# Fitting a nanobody to the helices of an Hpt domain

A glutamine on one of the target's helices meets our starting binder in two ways: it hydrogen bonds to a loop's backbone and lies against an aromatic ring. The target is an Hpt domain-containing protein from *Treponema parvum*, and the binder is a 119-residue nanobody.

Target sequence: MDLQILDVKQAMDMVDNDESLFTILLEGFLTDTQFDKDRLAELIKQKKFEEAASSVHRVKGAARQLCAQQLAAKGQELEDLLRRKSDEDAALKAKEFFDLYDKTRKIMSDELRRLK

Starting nanobody: QVKLEESGGGLVQAGRSLRLSCAASEHLDDYFIVGWFRQAPGKERESVAVILVSPGRTSYADSVKGRFTISRDNAKKTLYLQMNSLKPEDTAVYYCAAFDWDSPKFLSWGQGTQVTVSS

In silico complex, binder last:
């Protein structure tokens, strides 16, 4: 399956083509200050897996709402790993998630700029 | 799935105020975005005021800035819209909505409450 970083067409379909609502969702994702990759990395290092999983869960949910398909898929994988309290590859999977998160935010920012 | 019920609408003269309430079946801080939307006759639904619950930021449509205030009372599971200096252009059905983190649909909507502003 070819997952997209941001499927704008699907996201618009899911909000019944309400461009103003889509803009609000993009702004919401970009202004959410509760996700901090240094904080998440530290939580994993301290084996606070439930707290780490909750942080990933919130980003995954927002990504799903915006049809950021790759980020949502990576978020689900990382969340599942953390909720199993498995330390296998947690640091590596978190880094992959962070890199994709930064890429996704850039694309969302570009989209928001086009809508203004 | 949260259930939302709006109240407080009615007929009001221009320049007066109304306060809309939205009762939620669950705590509002469990949701990504909560907000008020409106649909006037013959127009598409538009956002009026929203709270991004985390980090608690508010956003207003330009047409209502300075006149409307969105707020919430998490203990009462209630979202409010204080509407001051009402204009006939504010006439619409007003809906509250909440975005669930895991909802397969983006929005849970209330049934709407009519606000009619006479000149």
């Amino acid at each position: 399956m070819d997952l997209q970083i941001l499927d704008v067409k699907q996201a618009m379909d899911m909000v019944d083509n309400d461009e103003s609502l889509f803009t609000i969702l993009l702004e919401g994702f970009l202004t959410d200050t509760q996700f901090d990759k240094d904080r998440l990395a530290e939580l994993i290092k301290q084996k606070k897996f439930e707290e780490a999983a909750s942080s990933v869960h919130r980003v995954k949910g927002a990504a799903r709402q915006l049809c950021a398909q790759q980020l949502a898929a990576k978020g689900q994988e990382l969340e599942d790993l953390l909720r199993r309290k498995s330390d296998e590859d947690a640091a590596l999977k978190a880094k992959e998630f962070f890199d994709l998160y930064d890429k996704t935010r850039k694309i969302m920012s570009d989209e928001l700029r086009r809508l203004k | 799935q949260v259930k939302l019920e709006e109240s407080g609408g009615g007929l009001v003269q221009a320049g007066r105020s109304l306060r809309l309430s939205c009762a939620a079946s669950e705590h509002l801080d469990d949701y990504f975005i909560v907000g008020w939307f409106r649909q006037a006759p013959g127009k598409e639904r538009e956002s009026v005021a929203v709270i991004l619950v985390s980090p608690g930021r508010t956003s207003y449509a330009d047409s209502v800035k300075g006149r409307f205030t969105i707020s919430r009372d998490n203990a009462k599971k209630t979202l409010y819209l204080q509407m001051n200096s009402l204009k006939p252009e504010d006439t619409a059905v007003y809906y509250c909505a909440a975005f669930d983190w895991d909802s397969p649909k983006f929005l849970s909507w209330g049934q709407g409450t009519q606000v009619t502003v006479s000149s």

Every structure and outcome here is computed rather than measured. Numbering runs sequentially along each chain, not by an antibody scheme, and CDR1, CDR2 and CDR3 are the binder's variable loops. Each variant is made from the best design so far, called the working design.

## 1. D100S+W101Y+K105T

If the binder takes on D100S+W101Y+K105T, its engagement with the target is predicted to improve. In CDR3, Y101 keeps the tryptophan's contact with target R58 and trades G61 for A62. S100 preserves the backbone hydrogen bond to target Q65, which T105 now brushes. The smaller ring may suit this helix better, though no mutation is tested alone. All three carry forward.

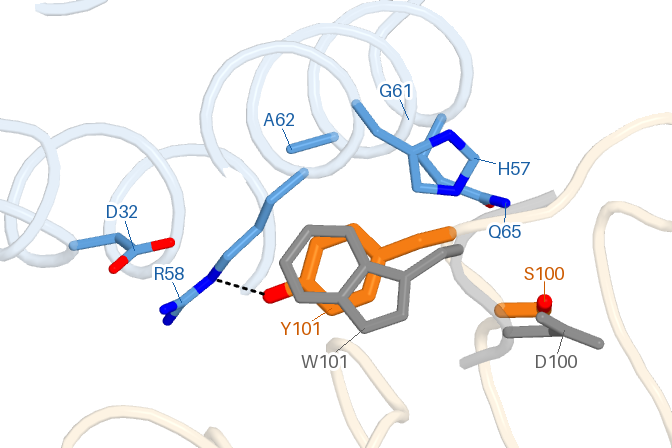
W101Y and D100S near target R58, A62 and Q65, with old side chains gray, new ones orange and target residues blue. In every panel, a dashed line is a polar contact in that particular model; the text counts only contacts that most of the models share.

## 2. F32L+Y101G+F106Y

After F32L+Y101G+F106Y, the binder is expected to hold on more loosely than the working design. In CDR1, F32 spans target L25, G28, F29 and A62, whereas leucine meets only Q65. G101 loses target R58 and A62, and Y106 keeps only M14. The pose shifts, and new contacts elsewhere apparently fail to replace the lost aromatic packing. The variant is dropped.

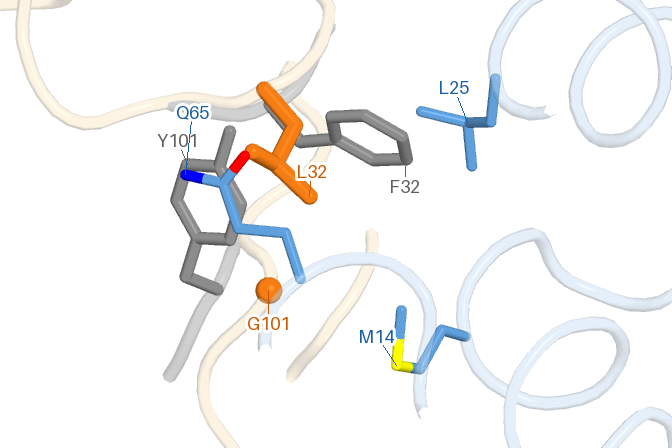
F32L and Y101G with target M14, L25 and Q65, the old binder overlaid on the new pose.

## 3. S100T+Y101Q+T105V

All told, S100T+Y101Q+T105V is predicted to bind more weakly and is set aside. It removes the ring lying against target R58 and A62 and alters two residues beside target Q65. Losing the ring may matter, but the variant cannot be placed reliably enough to tell.

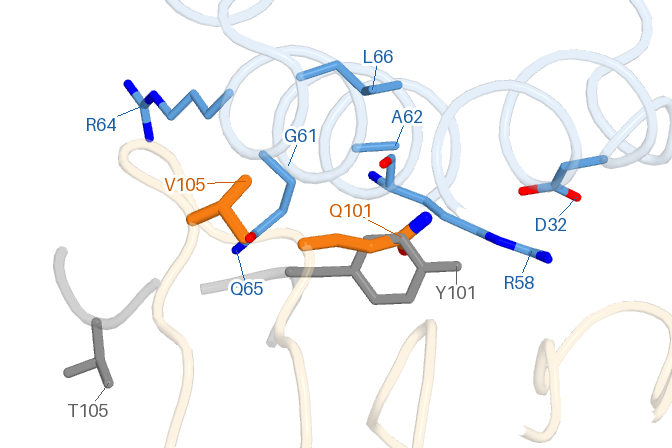
Y101Q and T105V overlaid on the earlier pose, near target R58, A62 and Q65.

## 4. I33Y+F106N+L107V

Set against the working design, I33Y+F106N+L107V comes out about equal in predicted binding. Y33 keeps target L25 and swaps I24 for L21. N106 gives up target M14, V15 and Q65, while position 107 has no stable contact either way. The pose shifts, with new hydrogen bonds to target D18 and T31 that may offset the losses. The working design stays.

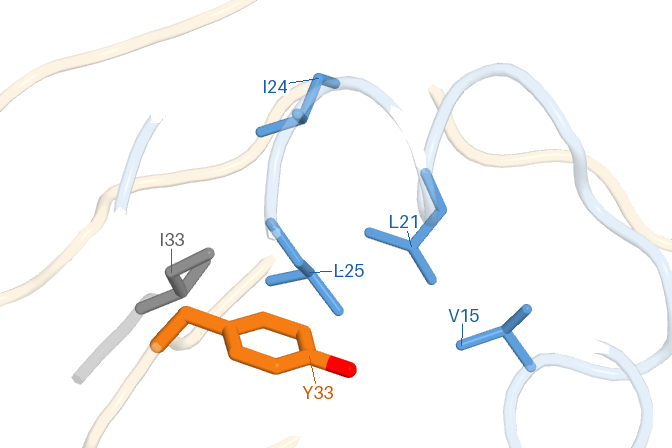
I33Y beside target L21, I24 and L25.

## 5. R57S+T105K+F106N

A look at R57S+T105K+F106N shows impaired binding in the prediction. The binder gives up the arginine that pairs with target E27, the ring against M14, V15 and Q65, and the threonine grazing Q65. No dependable pose emerges to show which loss matters, and none of the mutations is kept.

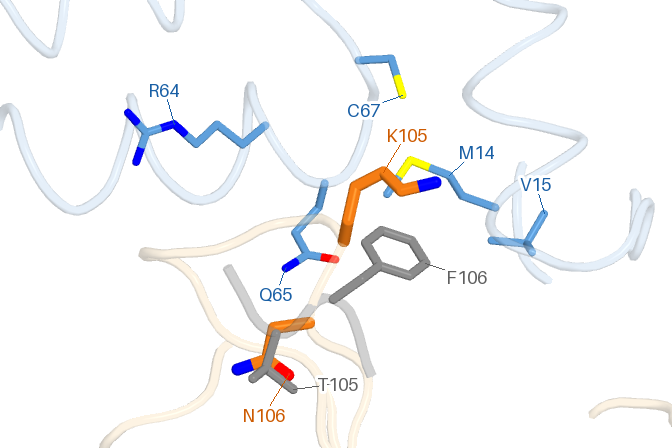
F106N and T105K overlaid on the earlier pose, near target M14, V15 and Q65.

## 6. L52I+F99Y+Y101F

As a variant of the working design, L52I+F99Y+Y101F is a far weaker predicted binder and is discarded. Its placement is uncertain. Beforehand, L52 rests on target G28, F99 on L21 and L25, and Y101 on R58 and A62. Moving a branch point, adding a hydroxyl and removing another look conservative, but closely fitted surfaces may not absorb them together.

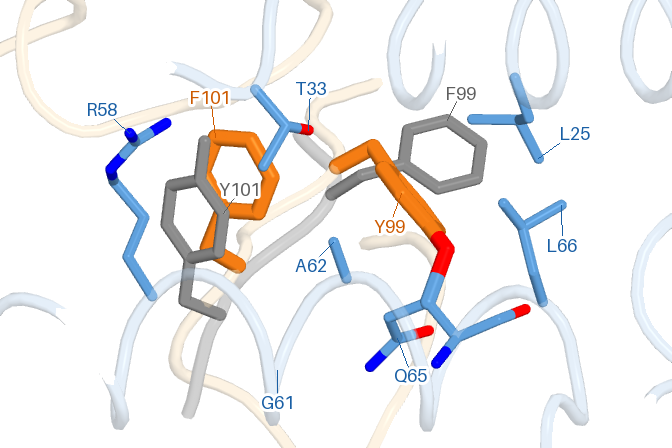
Y101F and F99Y near target L25, R58 and A62.

## 7. S54D+Y101D

With S54D+Y101D, engagement is expected to be greatly impaired. No reliable arrangement is found, so the old contacts are the only guide. Binder position 54 lies near target D32, where another negative charge could be repelled, and D101 has no ring to lay on target R58 and A62. Neither mutation is kept.

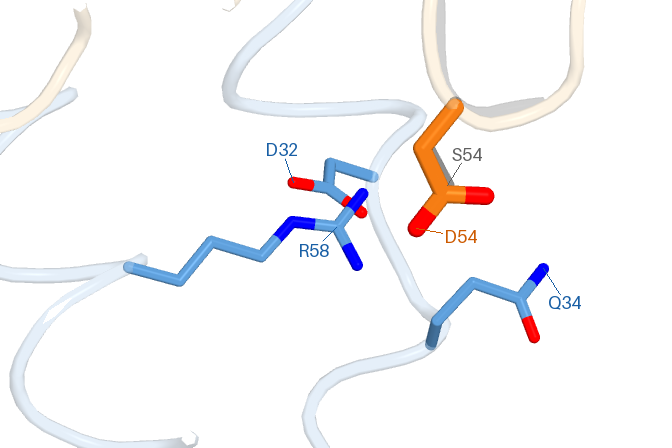
S54D overlaid on the earlier pose, near target D32, Q34 and R58.

## 8. V50M+Y101K

After V50M+Y101K, the modelled grip is far looser, and the variant is dropped. Methionine may crowd target I24, where valine sits, while lysine replaces a ring with a positive charge beside target R58. Both explanations are tentative without a trustworthy pose.

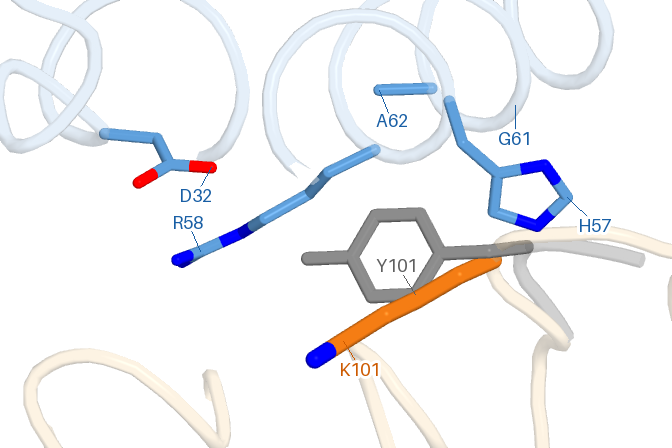
Y101K overlaid on the earlier pose, near target H57, R58 and A62.

## 9. S54L+F99L

Overall, S54L+F99L is predicted to bind more strongly. In CDR2, S54 only grazes target D32 and Q34, but leucine settles against Q34 and R58. Position 99 moves from target L21 and L25 to Q65. Polar side chains have carbon stems that a leucine can lean on, which may explain the gain. Both mutations join the working design.

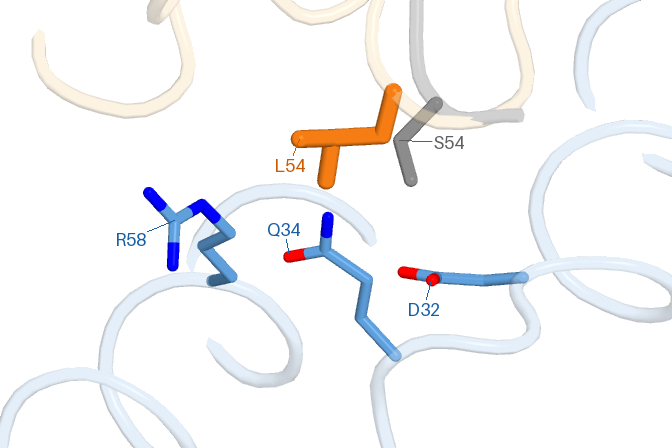
S54L beside target D32, Q34 and R58.

## 10. D30G+L52K

Compared with the working design, D30G+L52K fares far worse in predicted binding. Glycine cannot form D30's salt bridge with target R58, and lysine brings a charge to the nonpolar patch at target I24 and G28. Either could be costly, but the new pose is unresolved. The variant is rejected.

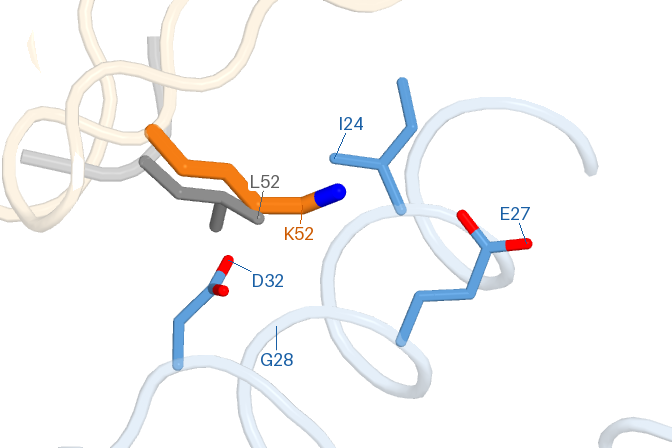
L52K near target I24, E27 and G28.

## 11. D30T+R57I

D30T+R57I deserves a look, because it sharply impairs predicted binding. The binder loses D30's salt bridge to target R58 and R57's hydrogen bond to target T31, and neither replacement finds a lasting partner. Losing polar links with nothing in return is a plausible cause. The working design is unchanged.

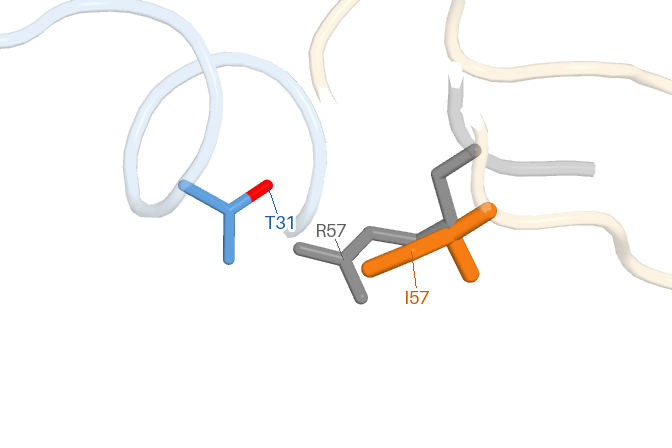
R57I beside target T31.

## 12. P55S+D102S+L107F

As a variant of the working design, P55S+D102S+L107F is a stronger predicted binder. Where proline has no stable contact, S55 hydrogen bonds to target D32 through backbone and side chain. L54's backbone joins in, as that leucine leaves target Q34 and R58. Serine offers an amide hydrogen and a hydroxyl that proline lacks, which probably suits the carboxylate.

Meanwhile, F107 firms up a faint contact with target L21, and S102 merely brushes target H57, to which the aspartate was hydrogen bonded. All three carry forward.

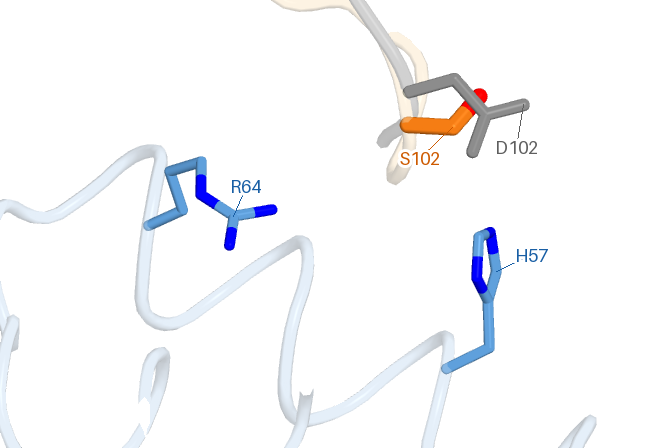
D102S near target H57 and R64.

## 13. V50Y+L99M+Y101K

If the binder takes on V50Y+L99M+Y101K, engagement is predicted to fall steeply. The mutations add bulk at target I24, change the side chain meeting Q65, and again put lysine where tyrosine covers R58, G61 and A62. Crowding and repulsion are possible, though no convincing pose confirms them. The variant is dropped.

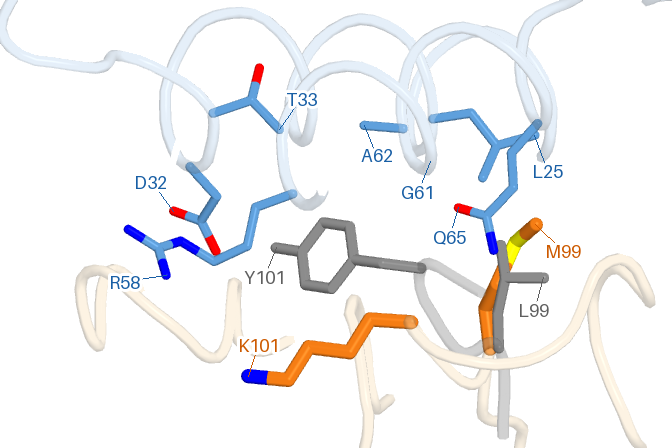
Y101K and L99M near target L25, R58, A62 and Q65.

## 14. R57I+F106G

After R57I+F106G, the binder is expected to hold on more tightly. G106 trades ring packing on target M14, V15 and Q65 for a backbone hydrogen bond to Q65, while binder F32 gains target L25, F29 and L66. Removing bulk may let the loops settle closer.

I57 only skims target I24, E27 and T31, much as the arginine skimmed T31. Its acceptance here points to D30T as the trouble in variant 11, although the backgrounds differ. Both mutations are kept.

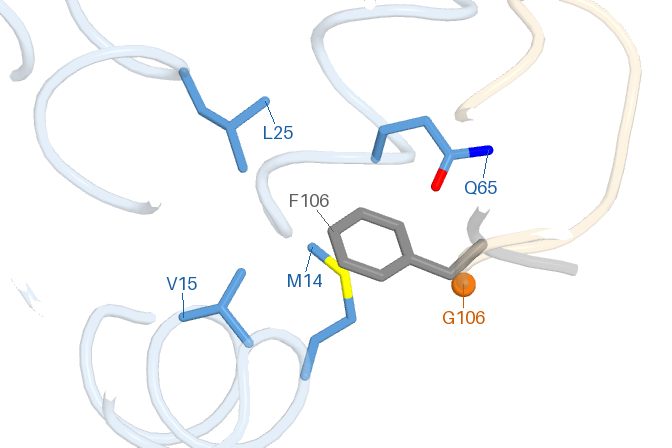
F106G near target M14, V15 and Q65.

## 15. I33M+T105R

All told, I33M+T105R is predicted to bind about as well as the working design. M33 adds target L21 to L25. R105 replaces a hydrogen bond to target R64's backbone with one to Q10, and stretches across M14, R64, Q65 and C67. Binder S103, however, loses its backbone bond to target Q65, perhaps cancelling the benefit. The working design stays.

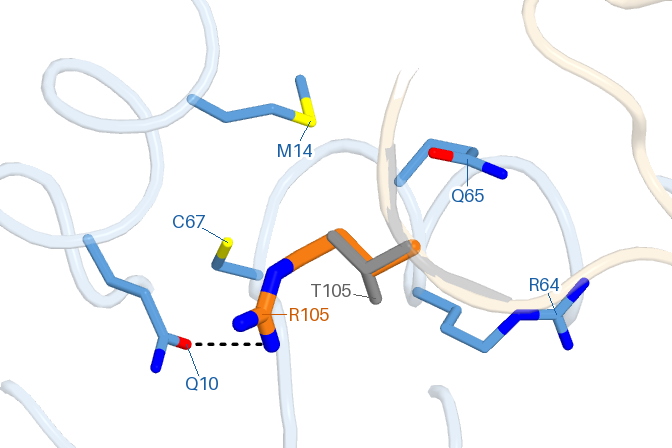
T105R among target Q10, M14, R64, Q65 and C67.

## 16. F32Q+S102Q

Next to the working design, F32Q+S102Q comes out worse in predicted binding. F32 covers target L25, G28, F29, A62 and L66, but glutamine retains only A62. Q102 touches target H57 without serine's hydrogen bond, and binder S100 loses its bond to target Q65. A polar amide is probably a poor substitute for a ring in this greasy patch. Neither mutation is kept.

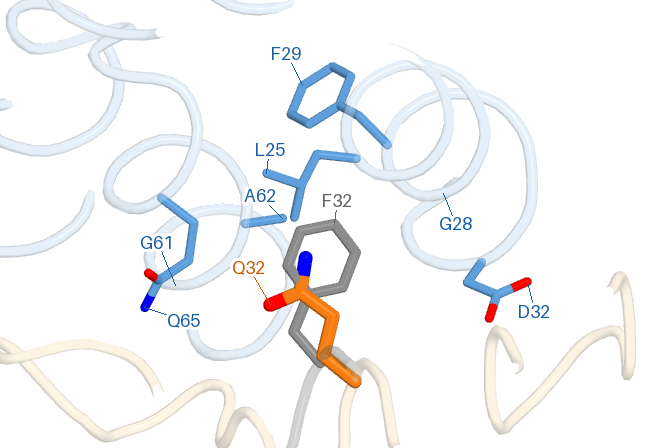
F32Q near target L25, G28, F29 and A62.

## The resulting design

Variant 14 is the best overall, with a confidently modelled interface and far better predicted binding than the start. It carries S54L+P55S+R57I+F99L+D100S+W101Y+D102S+K105T+F106G+L107F.

Final sequence: QVKLEESGGGLVQAGRSLRLSCAASEHLDDYFIVGWFRQAPGKERESVAVILVLSGITSYADSVKGRFTISRDNAKKTLYLQMNSLKPEDTAVYYCAALSYSSPTGFSWGQGTQVTVSS

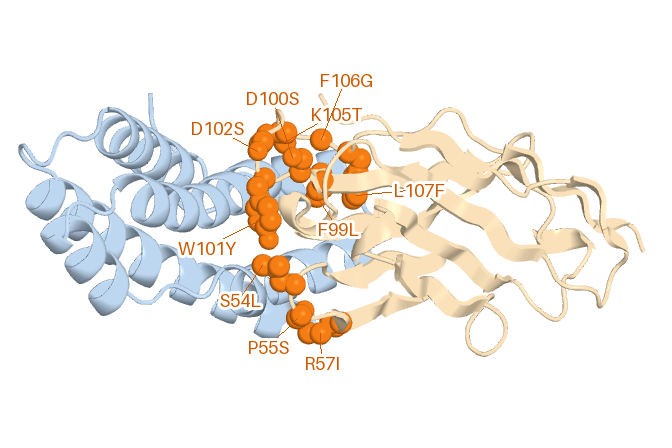
The whole final complex, with the target pale blue, the binder pale orange and side chains that differ from the start as orange spheres.

## What this target wants

Mutations always came in groups, so preferences at single positions are inferences. The predictions favor a nonpolar core: binder F32 against target L25, G28, F29, A62 and L66, with V50 and L52 over target I24, L99 on L25, and F37 and F107 on L21. They also favor tyrosine at binder position 101, along target R58, G61 and A62.

Around that core, they favor small residues and backbone hydrogen bonds. Binder S100, S103, P104 and G106 present their backbones to target Q65, while S55 and the backbone of L54 engage target D32.

The predictions argue against shrinking binder F32, replacing Y101, adding bulk at position 50, or putting lysine at 52 or aspartate at 54. Binder D30 also seems worth keeping, although its salt bridge is not among the final contacts. Extra contact alone, as with R105, need not improve predicted binding.